# A nanobody against a bacterial polymerase nucleotidyl transferase domain

The most distinctive residue of this site was a glutamate, sitting on a strand with aspartates nearby and hydrophobic side chains along its flank. It belonged to the target, a bacterial polymerase nucleotidyl transferase domain-containing protein, and the binder was a nanobody (VHH). Nothing here was measured: the structures were predicted, and every verdict on binding was computed from their interfaces.

Target sequence: MYKLCRVDIEQSGKIYEQLRELANLLKSEHKVNKVYLYGSFARGDFNEGSDIDLIIVGEFQGKMPQRIKKIFDLTSLPVEPLVYTEAEFEQMKQRPFLKQVLATAKEL

Starting nanobody: EVQLVESGGGLVQPGGSLRLSCTTSTSSDYVLRMGWYRQAPGKQRELVASINLRGFTNYADSMKGRFTISRDNARNTVFLEMNNLTTEDTAVYYCNARPYGPAGYYEDYWGQGTQVTVSS

Backbone model:
């Protein structure tokens, strides 16, 4: 039985290191050019039940569920990814959601 | 648009149990997080429990051990099993879902609520 990892607030530095390792893997092996951390983990106000909000930009085919599954196969962390192509990301940057998110996001 | 239908609320005696359910109108592949919140009169809406598509659960501290959240991804349905209920659990319980929506990001949707009343 596979056990998914919960966030341990007292070990938060390890979580950020694991996220940087995931981002590096995505960029080096999976044609990703940008990874952004947003939400509670970017702000530092997360709790044990918090999702890790990620925006991943790169070369992807298929619809969002298939892209998310690929990310889930690469990490046991409780990530909630949005996986955009470069074209989709550029379009979404014009809309309020990404404008607000990117104002406080951290690039990994 | 996502629509949420709650059921399972009602009147129960202290120490009793209830099972809430909520079904969404979207596919399970698009609903990454589902959960339950509650609001008692004069209080703020508060998290009860949430569960994501991968099975990660989050419980408010006061509910741990008494409540169990689960989901059926094939039916886009989330359940809350509530045990050892007390009068302090009396509230309207709202289903919440966070699908990937047509706007291109995750959006929170809410049900209309189901009343849970714990009274002798």
């Amino acid at each position: 039985m596979y056990k998914l990892c919960r966030v341990d607030i007292e070990q938060s530095g390890k979580i950020y290191e694991q996220l940087r390792e995931l981002a590096n893997l995505l960029k080096s092996e999976h044609k990703v050019n940008k990874v952004y951390l947003y939400g509670s983990f970017a702000r530092g106000d997360f709790n044990e039940g918090s999702d890790i909000d990620l925006i991943i930009v790169g070369e992807f085919q298929g619809k969002m569920p298939q892209r998310i599954k690929k990310i889930f196969d690469l990490t046991s962390l409780p990530v909630e990814p949005l996986v955009y192509t470069e074209a989709e990301f550029e379009q979404m940057k014009q809309r309020p959601f990404l404008k607000q998110v990117l104002a406080t996001a951290k690039e990994l | 648009e996502v629509q949420l239908v709650e059921s399972g609320g009602g009147l129960v005696q202290p120490g009793g149990s209830l099972r809430l359910s909520c079904t969404t109108s979207t596919s399970s592949d698009y609903v990454l997080r589902m959960g339950w919140y509650r609001q008692a009169p004069g209080k703020q809406r508060e998290l009860v429990a949430s569960i994501n598509l991968r099975g990660f659960t989050n419980y408010a501290d006061s509910m741990k051990g008494r409540f169990t959240i689960s989901r059926d991804n094939a039916r886009n349905t989330v359940f809350l099993e509530m045990n050892n209920l007390t009068t302090e659990d009396t509230a309207v319980y709202y289903c919440n879902a966070r699908p990937y929506g047509p706007a291109g990001y995750y959006e929170d949707y809410w049900g209309q609520g189901t009343q849970v009343t714990v009274s002798s």

Numbering runs sequentially along each chain, with no antibody scheme applied. The glutamate was the target's E80, and in the starting model all three CDRs reached it or its surroundings. Each mutant was built on the working design, meaning the best one up to that point, and compared with it. All mutations were in the nanobody.

## The acidic patch and the CDR3 tyrosines

R33T, in CDR1, was strongly disfavored by the calculation. The arginine had formed a salt bridge with D51 in a target loop, and the mutant could not be placed reliably on the target. Threonine is short and neutral, so the likely cost was losing both the reach and the positive charge that suited this acidic patch.

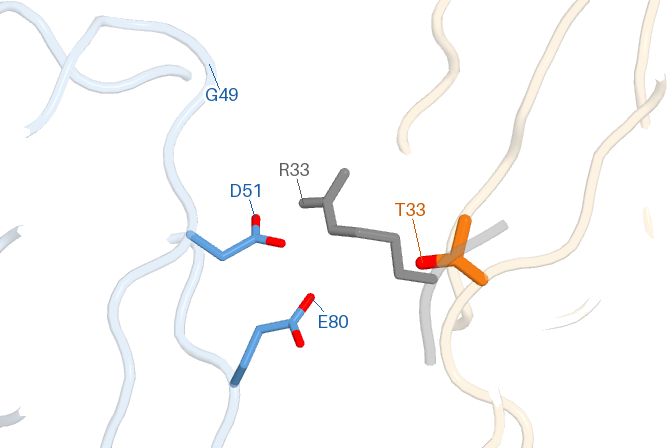
R33T near target G49, D51 and E80, with the old side chain in gray, the new one in orange and target residues in blue. Only one of the repeated predictions is pictured each time, with dashes for its possible hydrogen bonds; the text counts only contacts that most of the models share.

Y106D, in CDR3, weakened predicted binding. The tyrosine had lain against the target's E80, P81 and L82 and hydrogen-bonded to the P81 backbone. The mutant's pose was uncertain, but aspartate offers little nonpolar surface and would bring a negative charge close to E80.

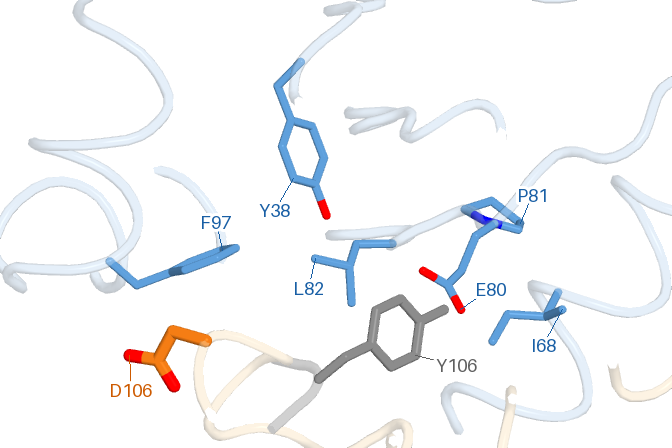
Y106D laid onto the earlier design's pose, with target residues including E80, P81 and L82.

Next door, Y105D underperformed in silico. Its ring had rested against M92 and F97, both helical residues of the target, and the aspartate version gave no dependable binding geometry. A small charged group was probably a poor partner for these greasy side chains. The starting sequence remained the working design.

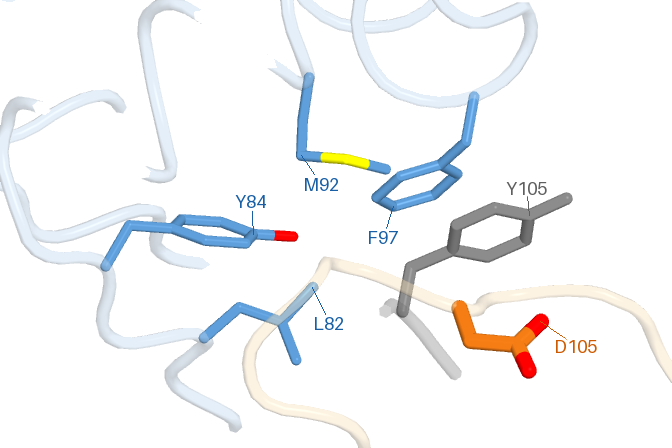
Y105D beside target L82, Y84, M92 and F97.

## The edges of the site

T57D, in CDR2, left predicted binding about the same and was not kept. The threonine had used its backbone to hydrogen-bond with target R6, and aspartate preserved that bond while adding a salt bridge to the same arginine. An ion pair at the edge of an interface competes with water, which may be why it brought no clear benefit.

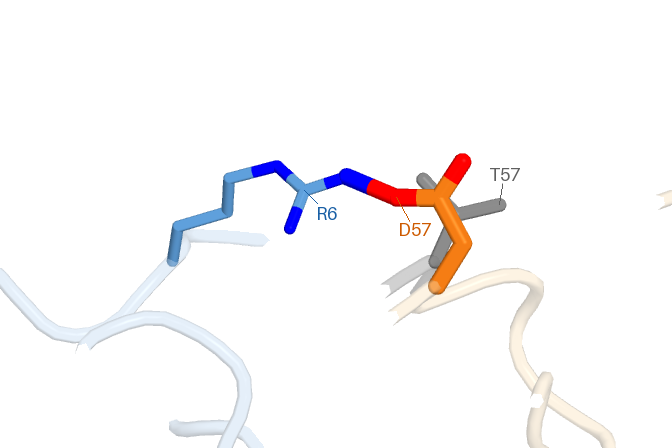
T57D next to target R6.

Y30F, in CDR1, was favored by the calculation. Tyrosine had touched the target's P65, whereas phenylalanine touched both P65 and I68 on the same helix. Removing the hydroxyl plausibly made the side chain a better match for this nonpolar surface. The Y30F mutant became the working design.

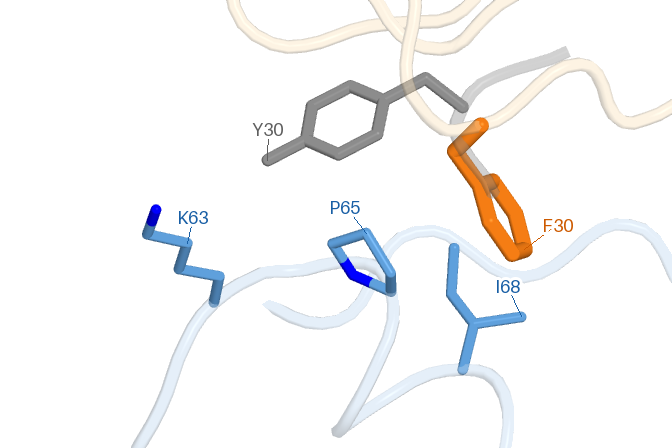
Y30F with target K63, P65 and I68.

## Around E80

R33T, tested on the new background, gave weaker predicted binding. Here the arginine had formed salt bridges with both D51 and E80 of the target. Threonine managed a hydrogen bond to E80, and the nanobody's N52 picked one up with D51. These neutral interactions apparently could not replace the charge pairing.

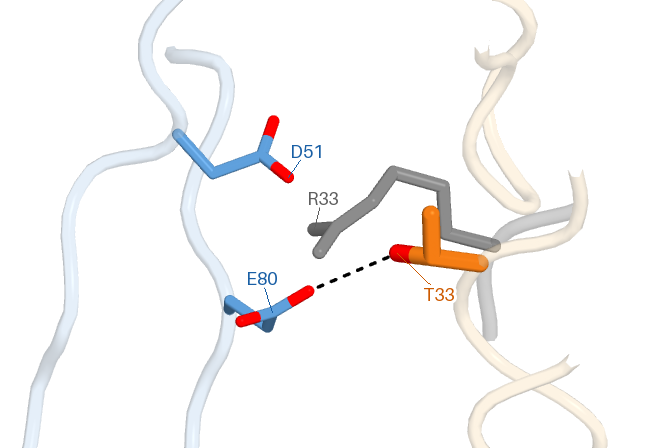
R33T with target D51 and E80.

Y106N underperformed by a wide margin. In this working design the tyrosine had touched target I68 as well as E80, P81 and L82, and it still bonded to the P81 backbone. With asparagine, the complex was not predicted with any assurance. Since asparagine is neutral, charge repulsion alone could not account for the results at this position, and the missing ring seemed the likelier common cause.

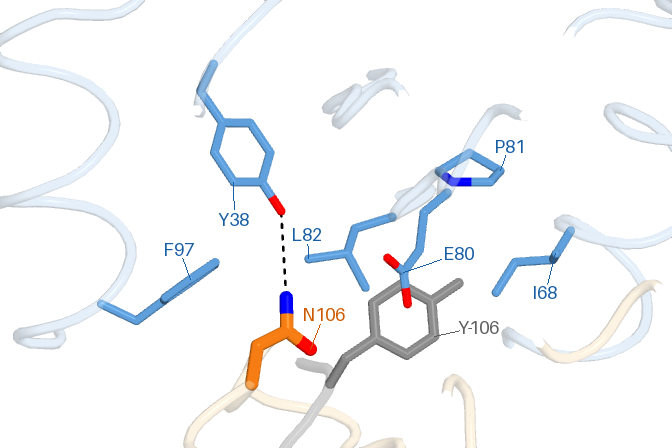
Y106N among target residues including I68, E80, P81 and L82.

Y106F made essentially no difference to predicted binding. Phenylalanine stayed against the target's I68, E80 and L82 but gave up the contact with P81, including the backbone hydrogen bond. That suggested the ring mattered much more than the hydroxyl. With nothing gained, the tyrosine stayed.

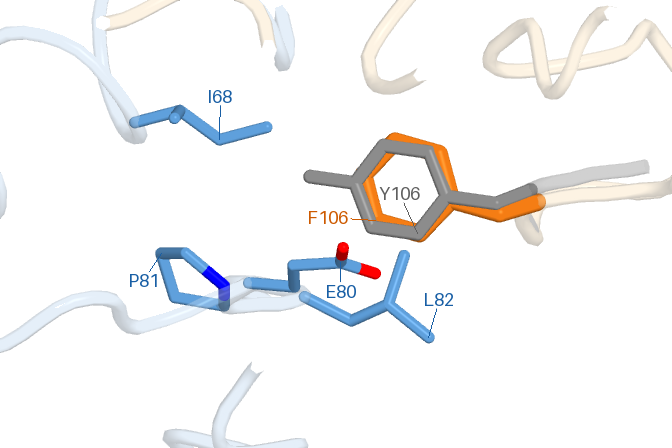
Y106F with target I68, E80, P81 and L82.

L32M, in CDR1, outperformed the working design in silico. Leucine had leaned on target E80, and methionine kept that contact while also reaching F72 on the nearby helix. The nanobody's N52 gained a hydrogen bond to target D51 as well. Methionine is longer and more flexible than leucine, and its sulfur sits well against aromatic rings, so it may have filled this space better. The working design now carried Y30F and L32M.

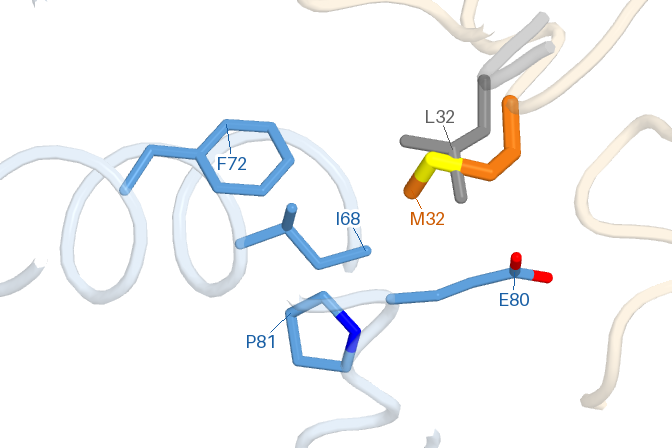
L32M beside target I68, F72, E80 and P81.

Y106F, repeated with M32 in place, was neither favored nor disfavored by the calculation. The ring again lost its interactions with target P81, kept E80 and L82, and this time added I68. Elsewhere in CDR3, Y105 gained contact with target L82, while A103 lost its backbone hydrogen bond to target R95. These shifts seemed to cancel out, and the mutation was not adopted.

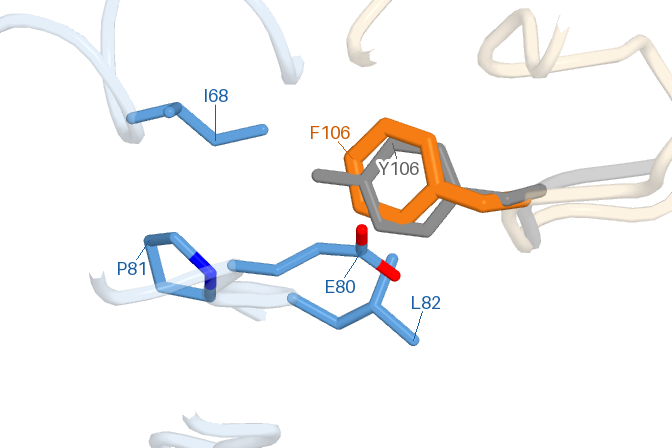
Y106F on the M32 background, with target I68, E80, P81 and L82.

## CDR2 and the central strand

R54V together with Y106K made predicted binding much weaker. R54, in CDR2, had rested against target F72 and hydrogen-bonded to the backbone of T75 and L77, something a valine side chain cannot do. Lysine at 106 removed the ring from the E80 to L82 stretch. No trustworthy pose emerged, and this mutant alone could not show how the loss was divided.

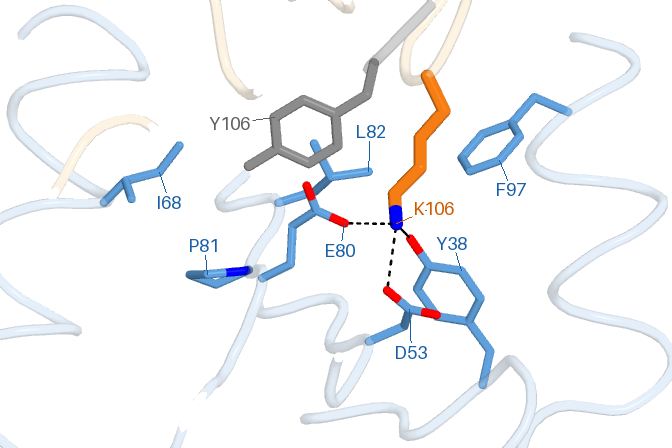
Y106K from the R54V/Y106K mutant, with target residues including D53, E80 and L82.

R54K with Y106R was also heavily disfavored, and its placement was just as uncertain. Lysine kept the charge at 54 but lacked the broad guanidinium group that can donate hydrogen bonds in several directions. Arginine at 106 put a charge where an aromatic ring had covered target P81 and L82. Either mutation, or both, could have been responsible.

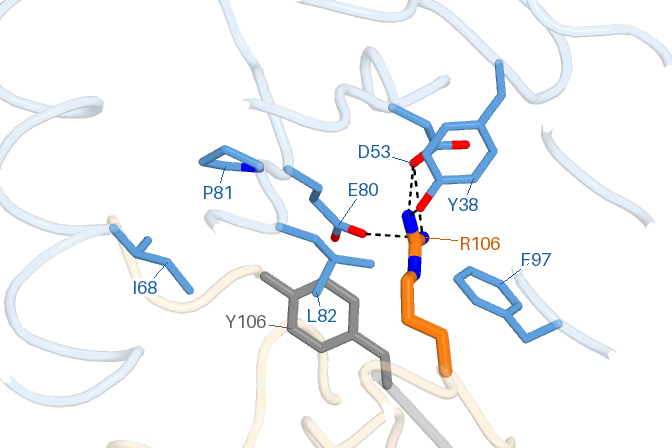
Y106R from the R54K/Y106R mutant, with target residues including D53, E80 and L82.

N58Y, in CDR2, performed on a par with the working design in silico and was set aside. Asparagine had touched G49 in a target loop, and the larger tyrosine extended to E48 too. The nanobody's R98 gained close contact with target E80, but N52 lost its hydrogen bond to D51. Extra bulk appeared to be tolerated here without being rewarded.

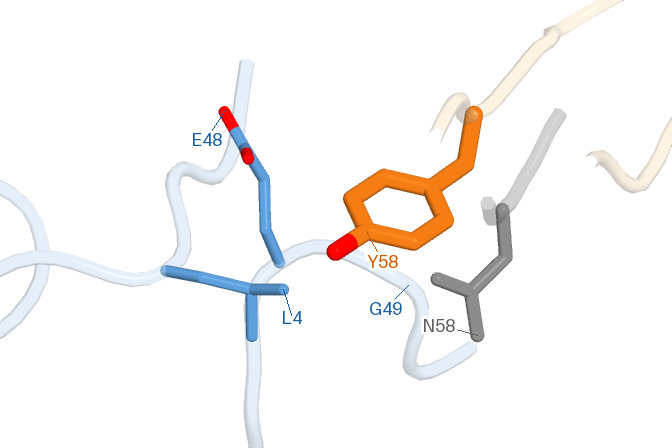
N58Y near target L4, E48 and G49.

## The carboxylates and CDR3

R33F combined with R98K fell far behind in silico. Phenylalanine at 33 made no lasting contact with the target, so the salt bridges to D51 and E80 disappeared. In CDR3, lysine at 98 retained the salt bridge that arginine had made with E80. The contacts and the earlier R33T results pointed toward position 33, although R98K was never tested alone.

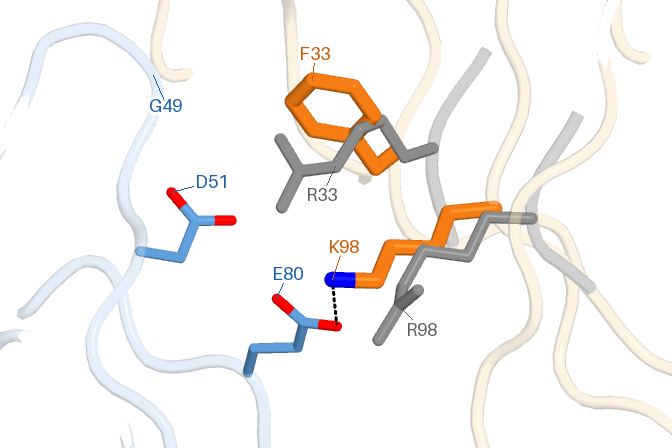
R33F and R98K with target G49, D51 and E80.

G104V plus Y106M sharply weakened predicted binding and left the binding geometry unresolved. G104 had hydrogen-bonded through its backbone to target Y84, and a branched valine might have crowded or reshaped that part of CDR3. Methionine at 106 was hydrophobic but lacked the flat face of a ring. The two effects could not be separated.

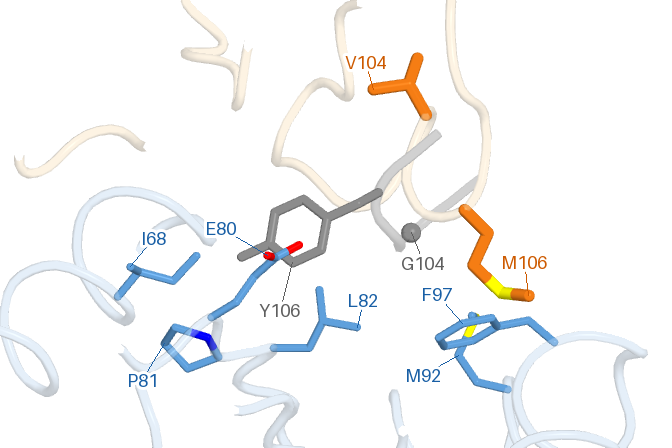
G104V and Y106M laid onto the earlier design's pose, with target residues including E80, P81, L82 and F97.

Y106K on its own was strongly disfavored by the calculation. The lysine made salt bridges with target D53 and E80, hydrogen-bonded to Y38, and touched L82 and F97. However, the tyrosine's interactions with P81 were gone, the nanobody's M32 lost target F72, and R98 lost its salt bridge to E80. The new charge may have competed with R98 and unsettled its neighbors, so attractive local contacts were no guarantee of a better interface. It also showed that Y106K could cause a large drop without R54V.

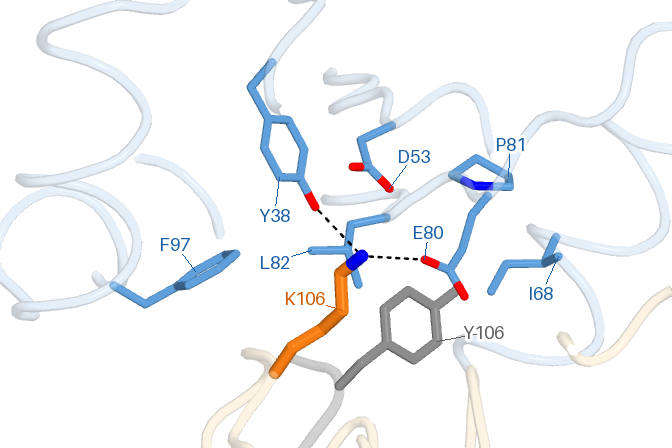
Y106K with target residues including Y38, D53, E80, L82 and F97.

Y100R, also in CDR3, led to far weaker predicted binding. The tyrosine had nestled against the target's M64 and L82, and the arginine mutant could not be positioned with confidence. Although the site was acidic nearby, this residue's immediate partners were hydrophobic and probably suited a ring better than a charge. The working design still carried only Y30F and L32M.

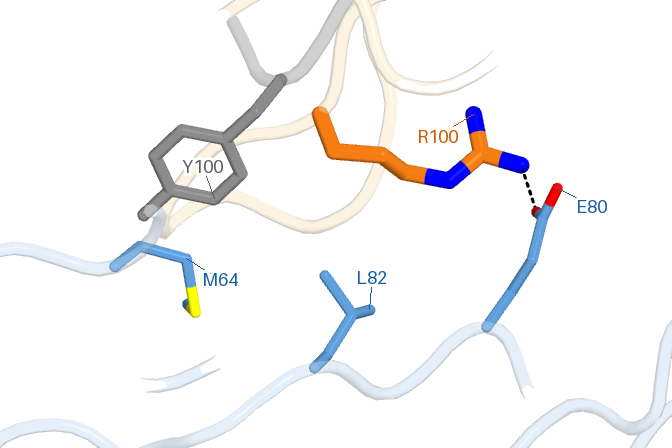
Y100R beside target M64, E80 and L82.

## The rim near P65

F30I together with T57I gave stronger predicted binding, and both mutations were kept. Isoleucine at 30 stayed against target P65 but lost the phenylalanine's contact with I68, while the neighboring nanobody residue D29 gained contact with P65. Position 57 had no persistent target contact in either design, the earlier bond to R6 having already dropped out. The contacts did not readily explain the gain, and neither mutation could be credited individually. They did suggest that touching I68 was not a requirement at position 30.

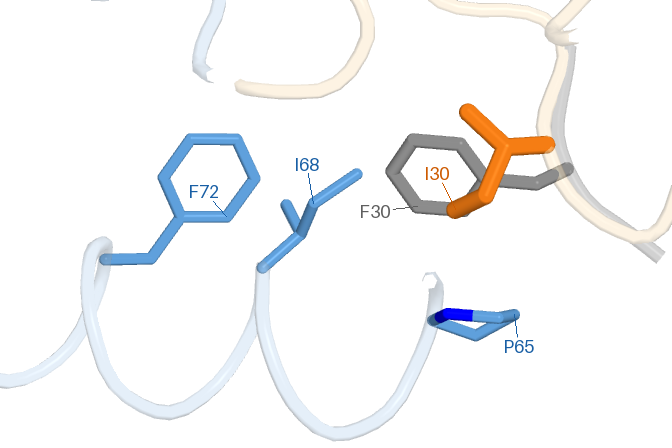
F30I with target P65, I68 and F72.

## What this target wants from a binder

The F30I/T57I mutant was the best design overall. It differed from the start by Y30I, L32M and T57I, its predicted binding was much stronger, and its interface was modelled with confidence.

Final nanobody: EVQLVESGGGLVQPGGSLRLSCTTSTSSDIVMRMGWYRQAPGKQRELVASINLRGFINYADSMKGRFTISRDNARNTVFLEMNNLTTEDTAVYYCNARPYGPAGYYEDYWGQGTQVTVSS

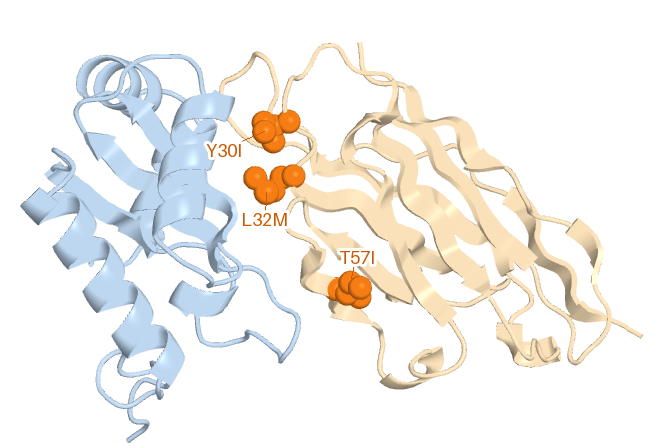
The final complex, with the target in pale blue, the nanobody in pale orange and side chains that differ from the start as orange spheres.

The predictions favored long, positive side chains facing the target's carboxylates. In the final model, the nanobody's R33 paired with D51 and E80, and R98 with D53 and E80. N52 added a hydrogen bond to D51, and framework K64 formed a salt bridge with target E48. R33 had the clearest support, since every mutant that replaced it fared worse.

Beside that patch, the calculations preferred aromatic rings in CDR3: Y100 against target M64 and L82, Y105 against F97, and tyrosine or phenylalanine at 106 over the strand around L82. Along the target helix they favored nonpolar CDR1 residues, with methionine at 32 reaching I68, F72 and E80, and phenylalanine or isoleucine at 30 against P65.

R54, which bonded to the target backbone at F72, T75 and L77, and G104, which bonded to Y84, looked prudent to keep, though each was only changed alongside position 106. The nanobody's F56 lay against target L77 and P78 but was never varied. Positions 57 and 58 were more forgiving, and extra contacts there brought no clear predicted gain.

The changes to avoid, by these predictions, were removing the charge at 33 and trading the rings at 100, 105 or 106 for charged or small polar side chains, even where a positive residue could reach the target's acidic groups.